Nanobody variants against an Xre/MbcA/ParS-like antitoxin

The target is an antitoxin Xre/MbcA/ParS-like toxin-binding domain-containing protein from Dyella, possibly a single domain of it.

Target sequence: MRFQDVGTELAQINALRDDVMERAFVSLEQRHGTLAAMLVQSLGDRQRAVRWMCRHQNAFGGRTAYELISGGEEDAVWDEIALMGDVPVAARLNSVRMAY

Starting nanobody (VHH): EVQLLESGGGEVQPGGSLRLSCAASGFTISSYFTSWYRQAPGKQREWVSVIEPAGRTNYAESVKGRFTISRDNAKNTLYLQMSSLRAEDTAVYYCARLQPLDGSGKSVSWGQGTLVTVKP

The two are predicted to dock like this:
Amino acid sequence: MRFQDVGTELAQINALRDDVMERAFVSLEQRHGTLAAMLVQSLGDRQRAVRWMCRHQNAFGGRTAYELISGGEEDAVWDEIALMGDVPVAARLNSVRMAY
Amino acid sequence: EVQLLESGGGEVQPGGSLRLSCAASGFTISSYFTSWYRQAPGKQREWVSVIEPAGRTNYAESVKGRFTISRDNAKNTLYLQMSSLRAEDTAVYYCARLQPLDGSGKSVSWGQGTLVTVKP
Repeated sequence: MRFQDVGTELAQINALRDDVMERAFVSLEQRHGTLAAMLVQSLGDRQRAVRWMCRHQNAFGGRTAYELISGGEEDAVWDEIALMGDVPVAARLNSVRMAY
Repeated sequence: EVQLLESGGGEVQPGGSLRLSCAASGFTISSYFTSWYRQAPGKQREWVSVIEPAGRTNYAESVKGRFTISRDNAKNTLYLQMSSLRAEDTAVYYCARLQPLDGSGKSVSWGQGTLVTVKP
């Protein structure tokens, strides 16, 4: 592989990933519409909800929300939605100048 | 101030029915996702049901077909009709308003809860 091709090839892979994520969320909107609508509202925009559904999360044992739903565990996704809206600790602690 | 006041909890025999109420003040109940959650002693809080502003509903698998969420917009009140109650339904039931993360300092407003006990 030529080094000049690395950026182009990674962009192609990312485009494929984005397409999968979008198609998955369209399916969620069709089959689990209340959940999809709640995620968009809670996270503030649709693209954040698209990414959130595909994120591997510790609250899900390292699985994605799609993996939970496919295994019949949609209730656990609703459990996590109620928690994720609390204050993001990392953003509040971002001024870590106290680390000496 | 946003307040949510649950009522209607109590003791019931297995197979019995209860209706929980949640009187909302400080907001219009039909403008928000509103939900019931429950917490059994020593367990994590779990989702029970949700109703969205447009009126679509969804239920946890464990309560589907037994519980019905509804609201009365004129009374600004959320309801949970519970039937065919089982021992595993014993919990404190919480009313919740789910709100946009970027719209406040809080993402969920909780009530104080009402205890439901299903006795053997």

The site is mostly helical, taking in target residues from G33 to G44 and from E74 to R92. It mixes nonpolar side chains, such as M38, W78 and A82, with polar and acidic ones, such as T34, Q41 and E74. The nanobody meets it with all three CDR loops and part of its framework. Numbering runs sequentially along each chain and follows no antibody scheme. Every structure and binding effect here is computed, not measured.

Each variant is built on and compared with the parent sequence, meaning the best design so far.

1. F33N + R56S is predicted to bind worse than the starting nanobody. In the parent sequence, F33 of CDR1 rests against target A37, M38 and Q41, while R56 of CDR2 touches target G33. The variant cannot be placed reliably. Both replacements are smaller, so lost packing is a plausible cause.

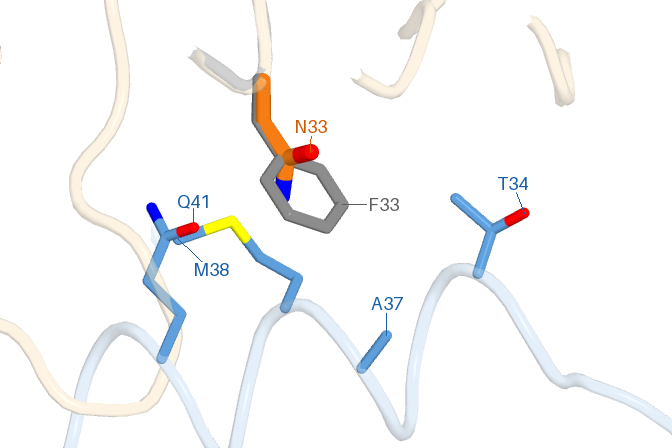
F33N overlaid on the parent pose, with the old side chain gray, the new one orange, and target T34, A37, M38 and Q41 blue. In every panel, a dashed line is a polar contact in that particular model; the text goes by what most predictions agree on, which may be fewer bonds.

2. L98F + S107Q is predicted to bind better and becomes the parent sequence. In CDR3, F98 keeps leucine's contact with target M38 and its backbone hydrogen bond to Q41, and the larger ring also reaches A82. Binder Q107 settles against target S42, whereas serine only grazed G85 and D86. Target T34 trades a hydrogen bond with binder E52 for one with N58. Either mutation could supply the gain.

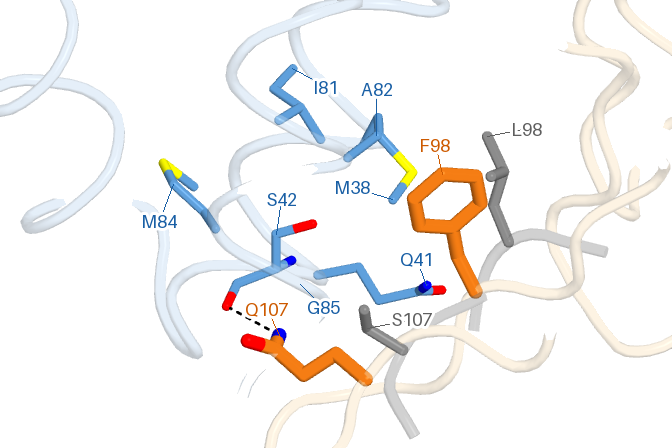
L98F + S107Q with target M38, Q41, S42 and A82.

3. With F98T, predicted binding is far worse. The ring that spanned target M38 and A82 is gone, and no dependable pose emerges. Threonine is probably too short and polar to cover this hydrophobic patch.

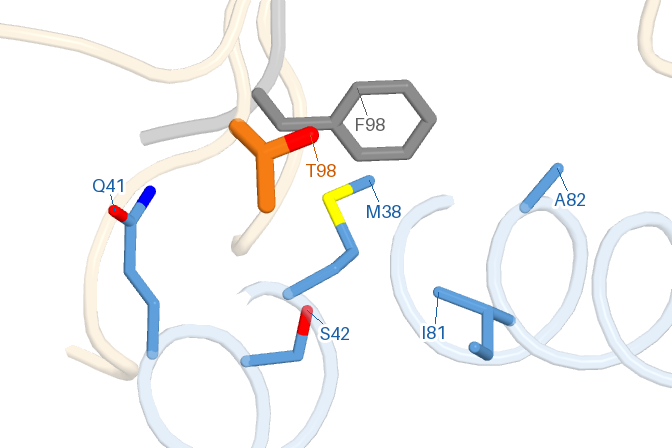
F98T beside target M38, Q41, I81 and A82.

4. F33S is predicted to bind far worse. Its placement is uncertain, but this single mutation isolates binder position 33. A small hydroxyl side chain seems unable to replace the broad face that phenylalanine lays over target A37, M38 and Q41.

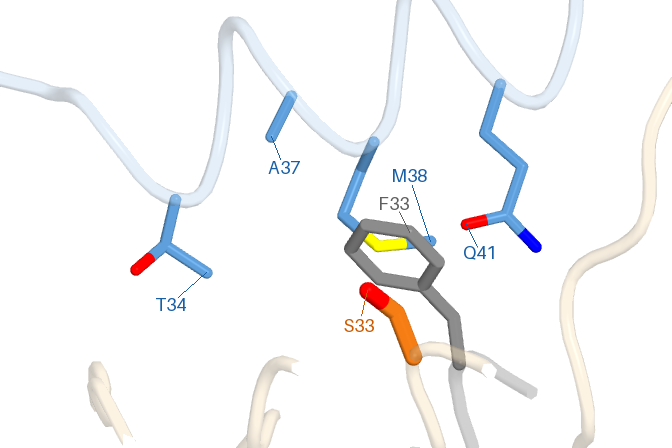
F33S near target A37, M38 and Q41.

5. For P100L + Q107Y, the prediction is worse binding. Leucine touches target Q41 as proline did, while tyrosine hydrogen-bonds to target S42 and extends to M84 and G85. Binder R45 also gains a salt bridge to target D86, although R56 and N58 let go of target T34. The contacts do not clearly explain the decline.

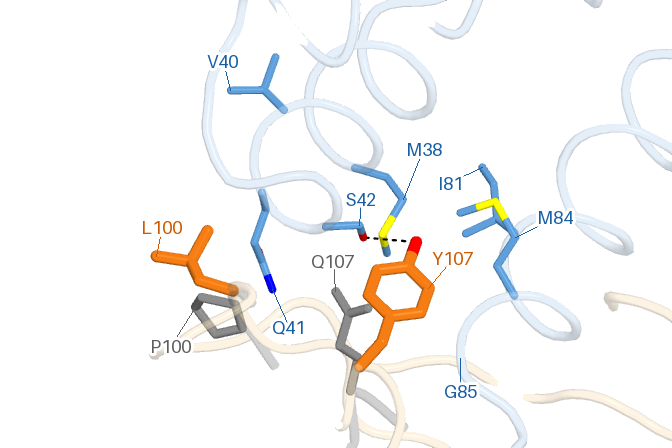
P100L + Q107Y with target Q41, S42, M84 and G85.

6. G105V + Q107Y is predicted to bind about as well as the parent sequence, which stays in place. Binder position 105 remains peripheral, brushing target V89 instead of V87. Tyrosine keeps the contact with target S42, adds M84, and hydrogen-bonds to the backbone of I81 and G85. Binder R56 and N58 again lose target T34, which may offset these additions.

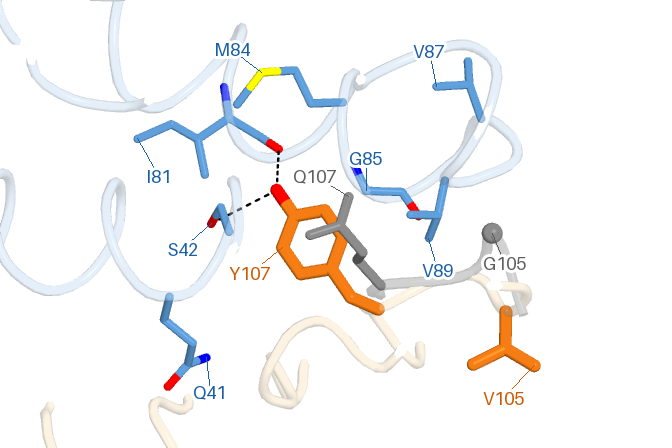
G105V + Q107Y with target S42, I81, G85, V87 and V89.

7. F33E + Y59N is predicted to bind far worse. Binder Y59 had no lasting target contact, whereas F33 covered target A37, M38 and Q41. A charge on that largely nonpolar surface is the likelier problem, though the variant has no reliable pose and the mutations are not separated.

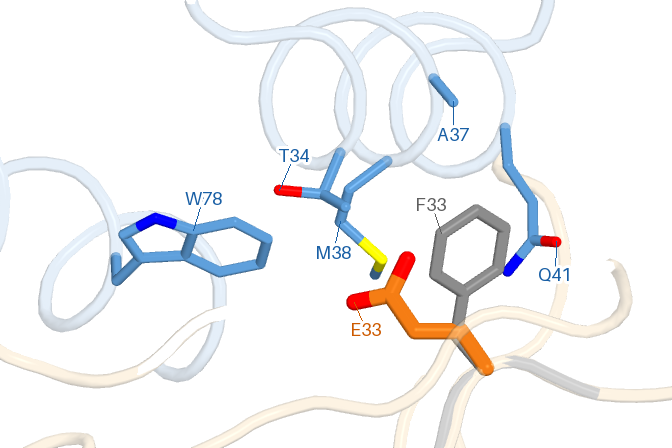
F33E overlaid on the parent pose, near target A37, M38, Q41 and W78.

8. F98A gives far worse predicted binding, with no convincing model of the complex. Alanine could in principle keep the backbone hydrogen bond to target Q41, so the loss suggests that side-chain bulk against target M38 and its surroundings matters.

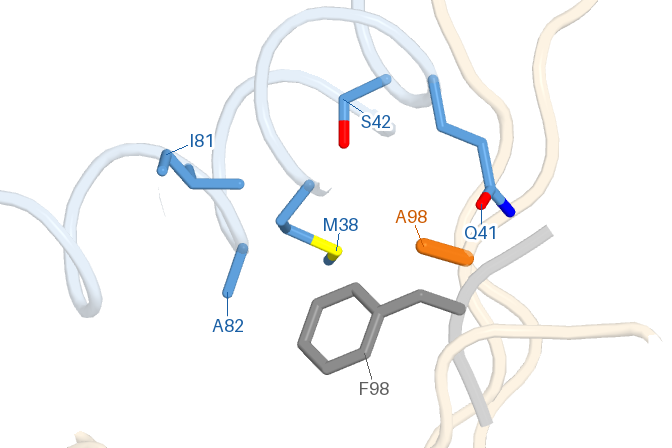
F98A beside target M38, Q41 and A82.

9. E52S + P100N is predicted to bind far worse. In the parent sequence, E52 lies against target T34 and P100 against target Q41; the new contacts cannot be assigned. Shortening the first side chain may cost packing, and removing proline's backbone constraint may loosen CDR3.

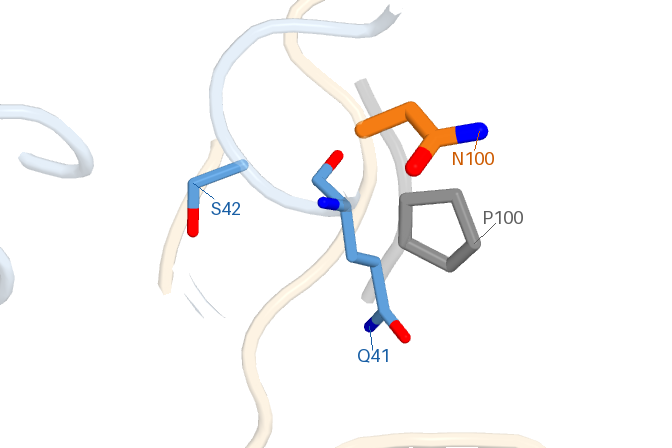
P100N next to target Q41 and S42.

10. Worse binding is predicted for F98R + Q107M, whose pose is unresolved. Arginine is long but brings a charge to where the ring met target M38 and A82. Methionine removes the polar amide beside target S42. Either could contribute.

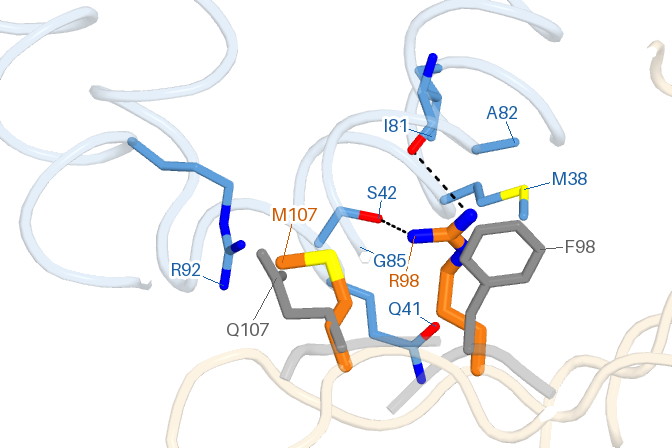
F98R + Q107M with target M38, S42, A82 and R92.

11. F98I is predicted to bind worse, a smaller setback than with alanine or threonine. No trustworthy pose shows why. Isoleucine is hydrophobic, but it branches close to the backbone and may fit against target M38 less well than phenylalanine.

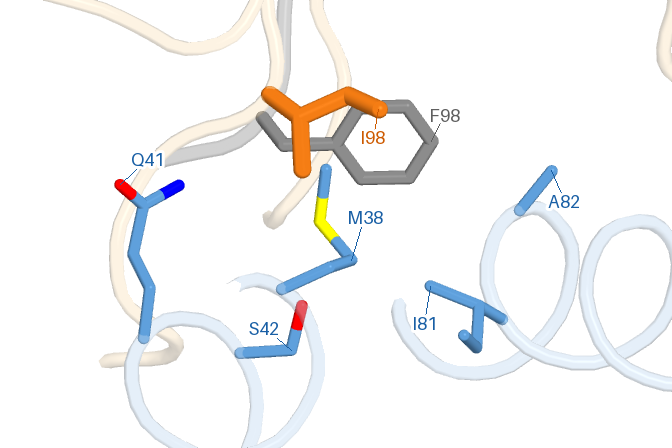
F98I beside target M38, I81 and A82.

12. V50K + G105D is predicted to bind far worse and yields no settled pose. Binder V50 sat against target W78, while G105 only skimmed target V87. Burying lysine's charge beside the tryptophan could be costly, although the aspartate may also clash with this acidic site.

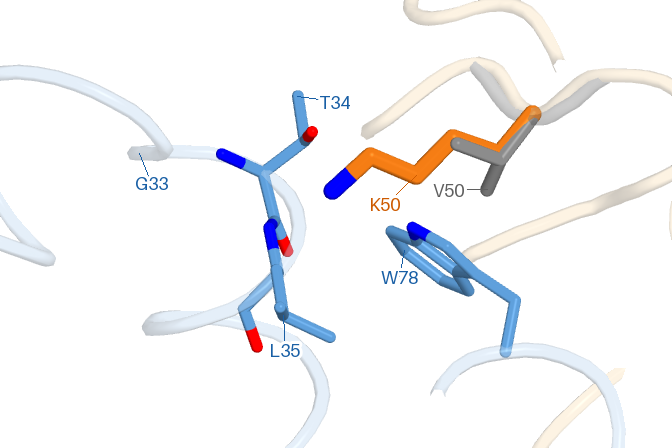
V50K overlaid on the parent pose, near target T34, L35 and W78.

13. With N58I + Y59R, the nanobody is predicted to bind worse and adopts a different pose. Binder N58 hydrogen-bonded to target T34 and E74; isoleucine's side chain cannot do so and merely grazes target A37. Position 59 makes no steady contact before or after, so the lost hydrogen bonds are the likelier explanation.

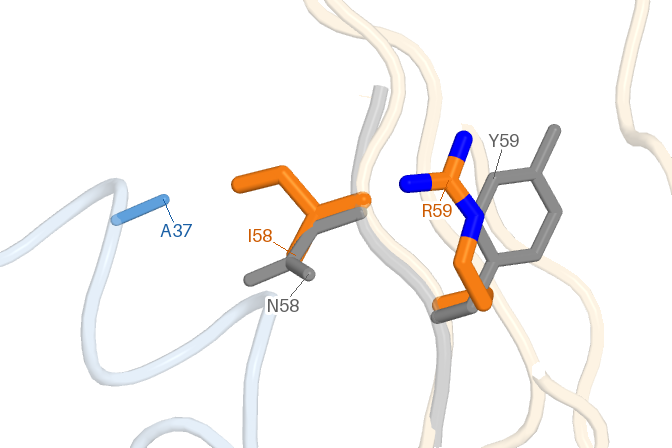
N58I + Y59R near target A37, with the parent binder overlaid on the new pose.

14. T57V + P100V is predicted to bind worse. Binder position 57 still only brushes target T34, valine at 100 still meets target Q41, and L101 gains contact with target V89. These contacts leave the result unexplained, though all three variants that replace P100 decline, hinting that its rigidity helps.

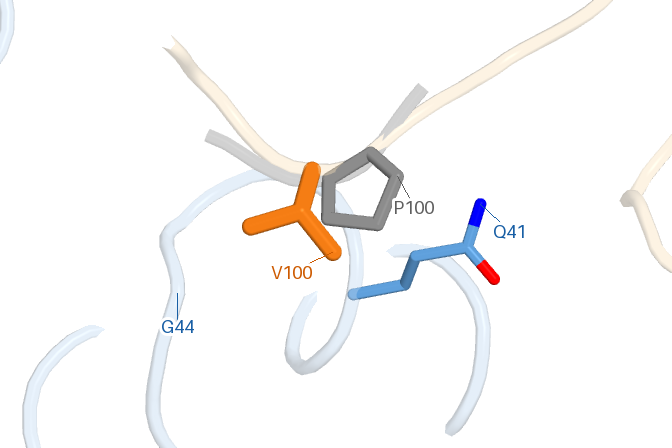
P100V next to target Q41 and G44.

15. Far worse binding is predicted for V50F + N58W, which cannot be positioned with confidence. Two large rings may overcrowd the space where valine met target W78. Tryptophan also removes the amide that linked the binder to target T34 and E74.

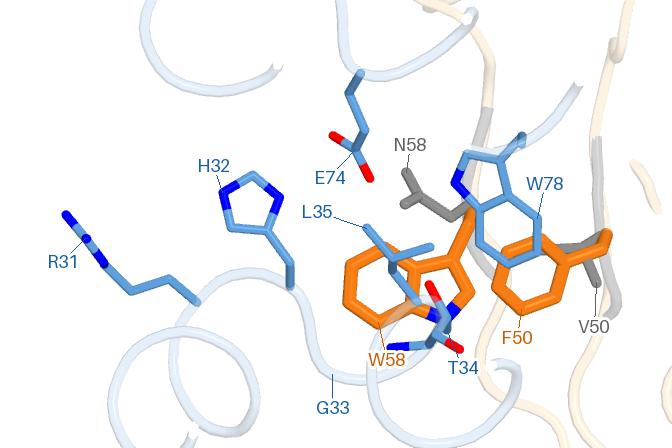
V50F + N58W overlaid on the parent pose, near target T34, E74 and W78.

16. F98M is predicted to bind better and is carried forward. Methionine retains the packing with target M38 and the backbone hydrogen bond to Q41, but gives up A82. Elsewhere, binder L101 meets target V89, and binder Q107 and W110 hydrogen-bond to target R92 and D86, respectively. A flexible, unbranched side chain may let CDR3 settle more favorably.

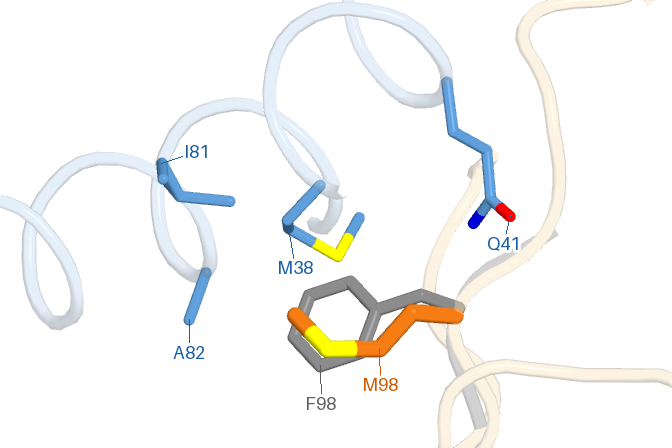
F98M beside target M38, Q41, I81 and A82.

17. M98F + L101A is predicted to bind far better and becomes the parent sequence. The restored ring contacts target M38, I81 and A82. Alanine keeps the backbone hydrogen bond with target Q41 but sheds leucine's contacts with L43, G44 and V89, while binder S104 gains backbone hydrogen bonds with target V89 and A90. Only L101A separates this sequence from variant 2, so it accounts for the gain over that design, perhaps by making room for the loop to approach.

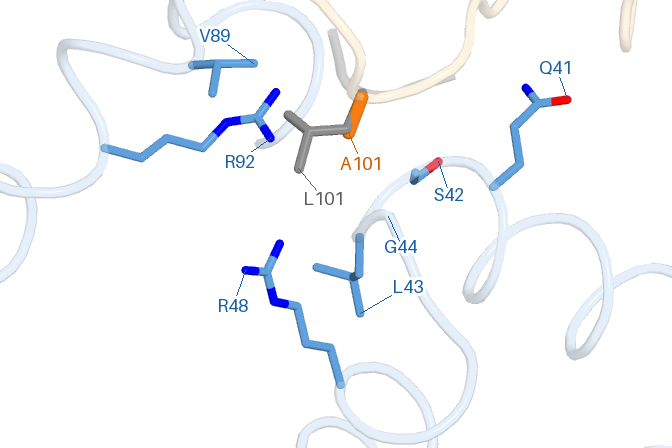
L101A with target Q41, L43, G44 and V89.

18. F33A + K106P is predicted to bind far worse. Alanine makes a backbone hydrogen bond to target Q41 but loses the ring's packing, and binder position 106 moves from target D86 and P88 to L43 and M84. The pose shifts, separating binder F98 from target A82, and binder P100 and A101 from target Q41. Losing F33 fits the earlier declines, but proline may also distort CDR3.

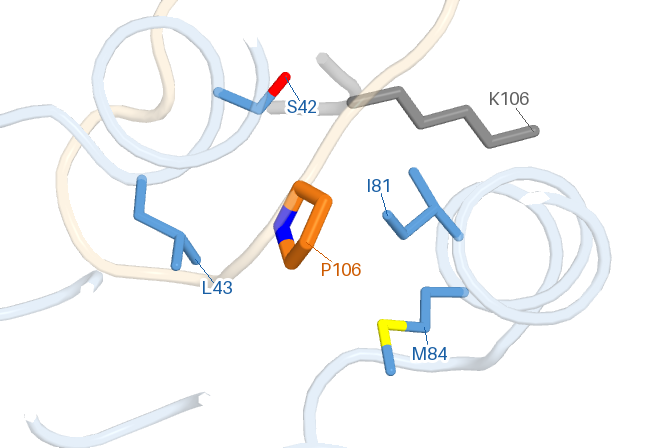
K106P near target L43 and M84, with the parent binder overlaid on the new pose.

The best design overall is variant 17, which carries L98F + L101A + S107Q relative to the start. It is predicted to bind far better than the starting nanobody, and its interface is modelled with confidence.

Final sequence: EVQLLESGGGEVQPGGSLRLSCAASGFTISSYFTSWYRQAPGKQREWVSVIEPAGRTNYAESVKGRFTISRDNAKNTLYLQMSSLRAEDTAVYYCARFQPADGSGKQVSWGQGTLVTVKP

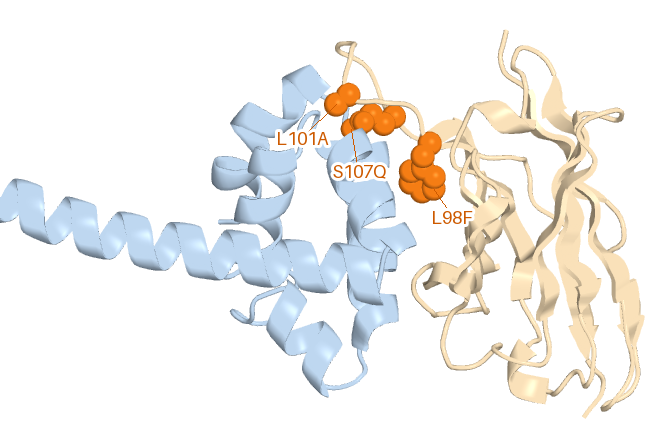
The whole final complex, with the target pale blue, the binder pale orange, and the side chains of L98F + L101A + S107Q as orange spheres.

Against this target, the predictions favor hydrophobic cover around M38, supplied by phenylalanine at binder position 33 and phenylalanine or methionine at 98. Target W78 is met by binder Y37, W47 and a compact V50, although the two aromatic residues were never varied. Nearby, a small polar side chain like binder N58 suits target T34 and E74.

In CDR3, the predictions favor proline at 100 and alanine at 101, with the loop's backbone hydrogen-bonding to target Q41, G85, V89 and A90, and binder Q107 reaching target S42 and R92. They disfavor small or polar residues at binder positions 33 and 98, and isoleucine at 98. Paired mutations also argue, less directly, against charge or bulk at 50 and hydrophobic residues at 58. Extra side-chain contacts alone, as with tyrosine at 107, do not ensure better predicted binding.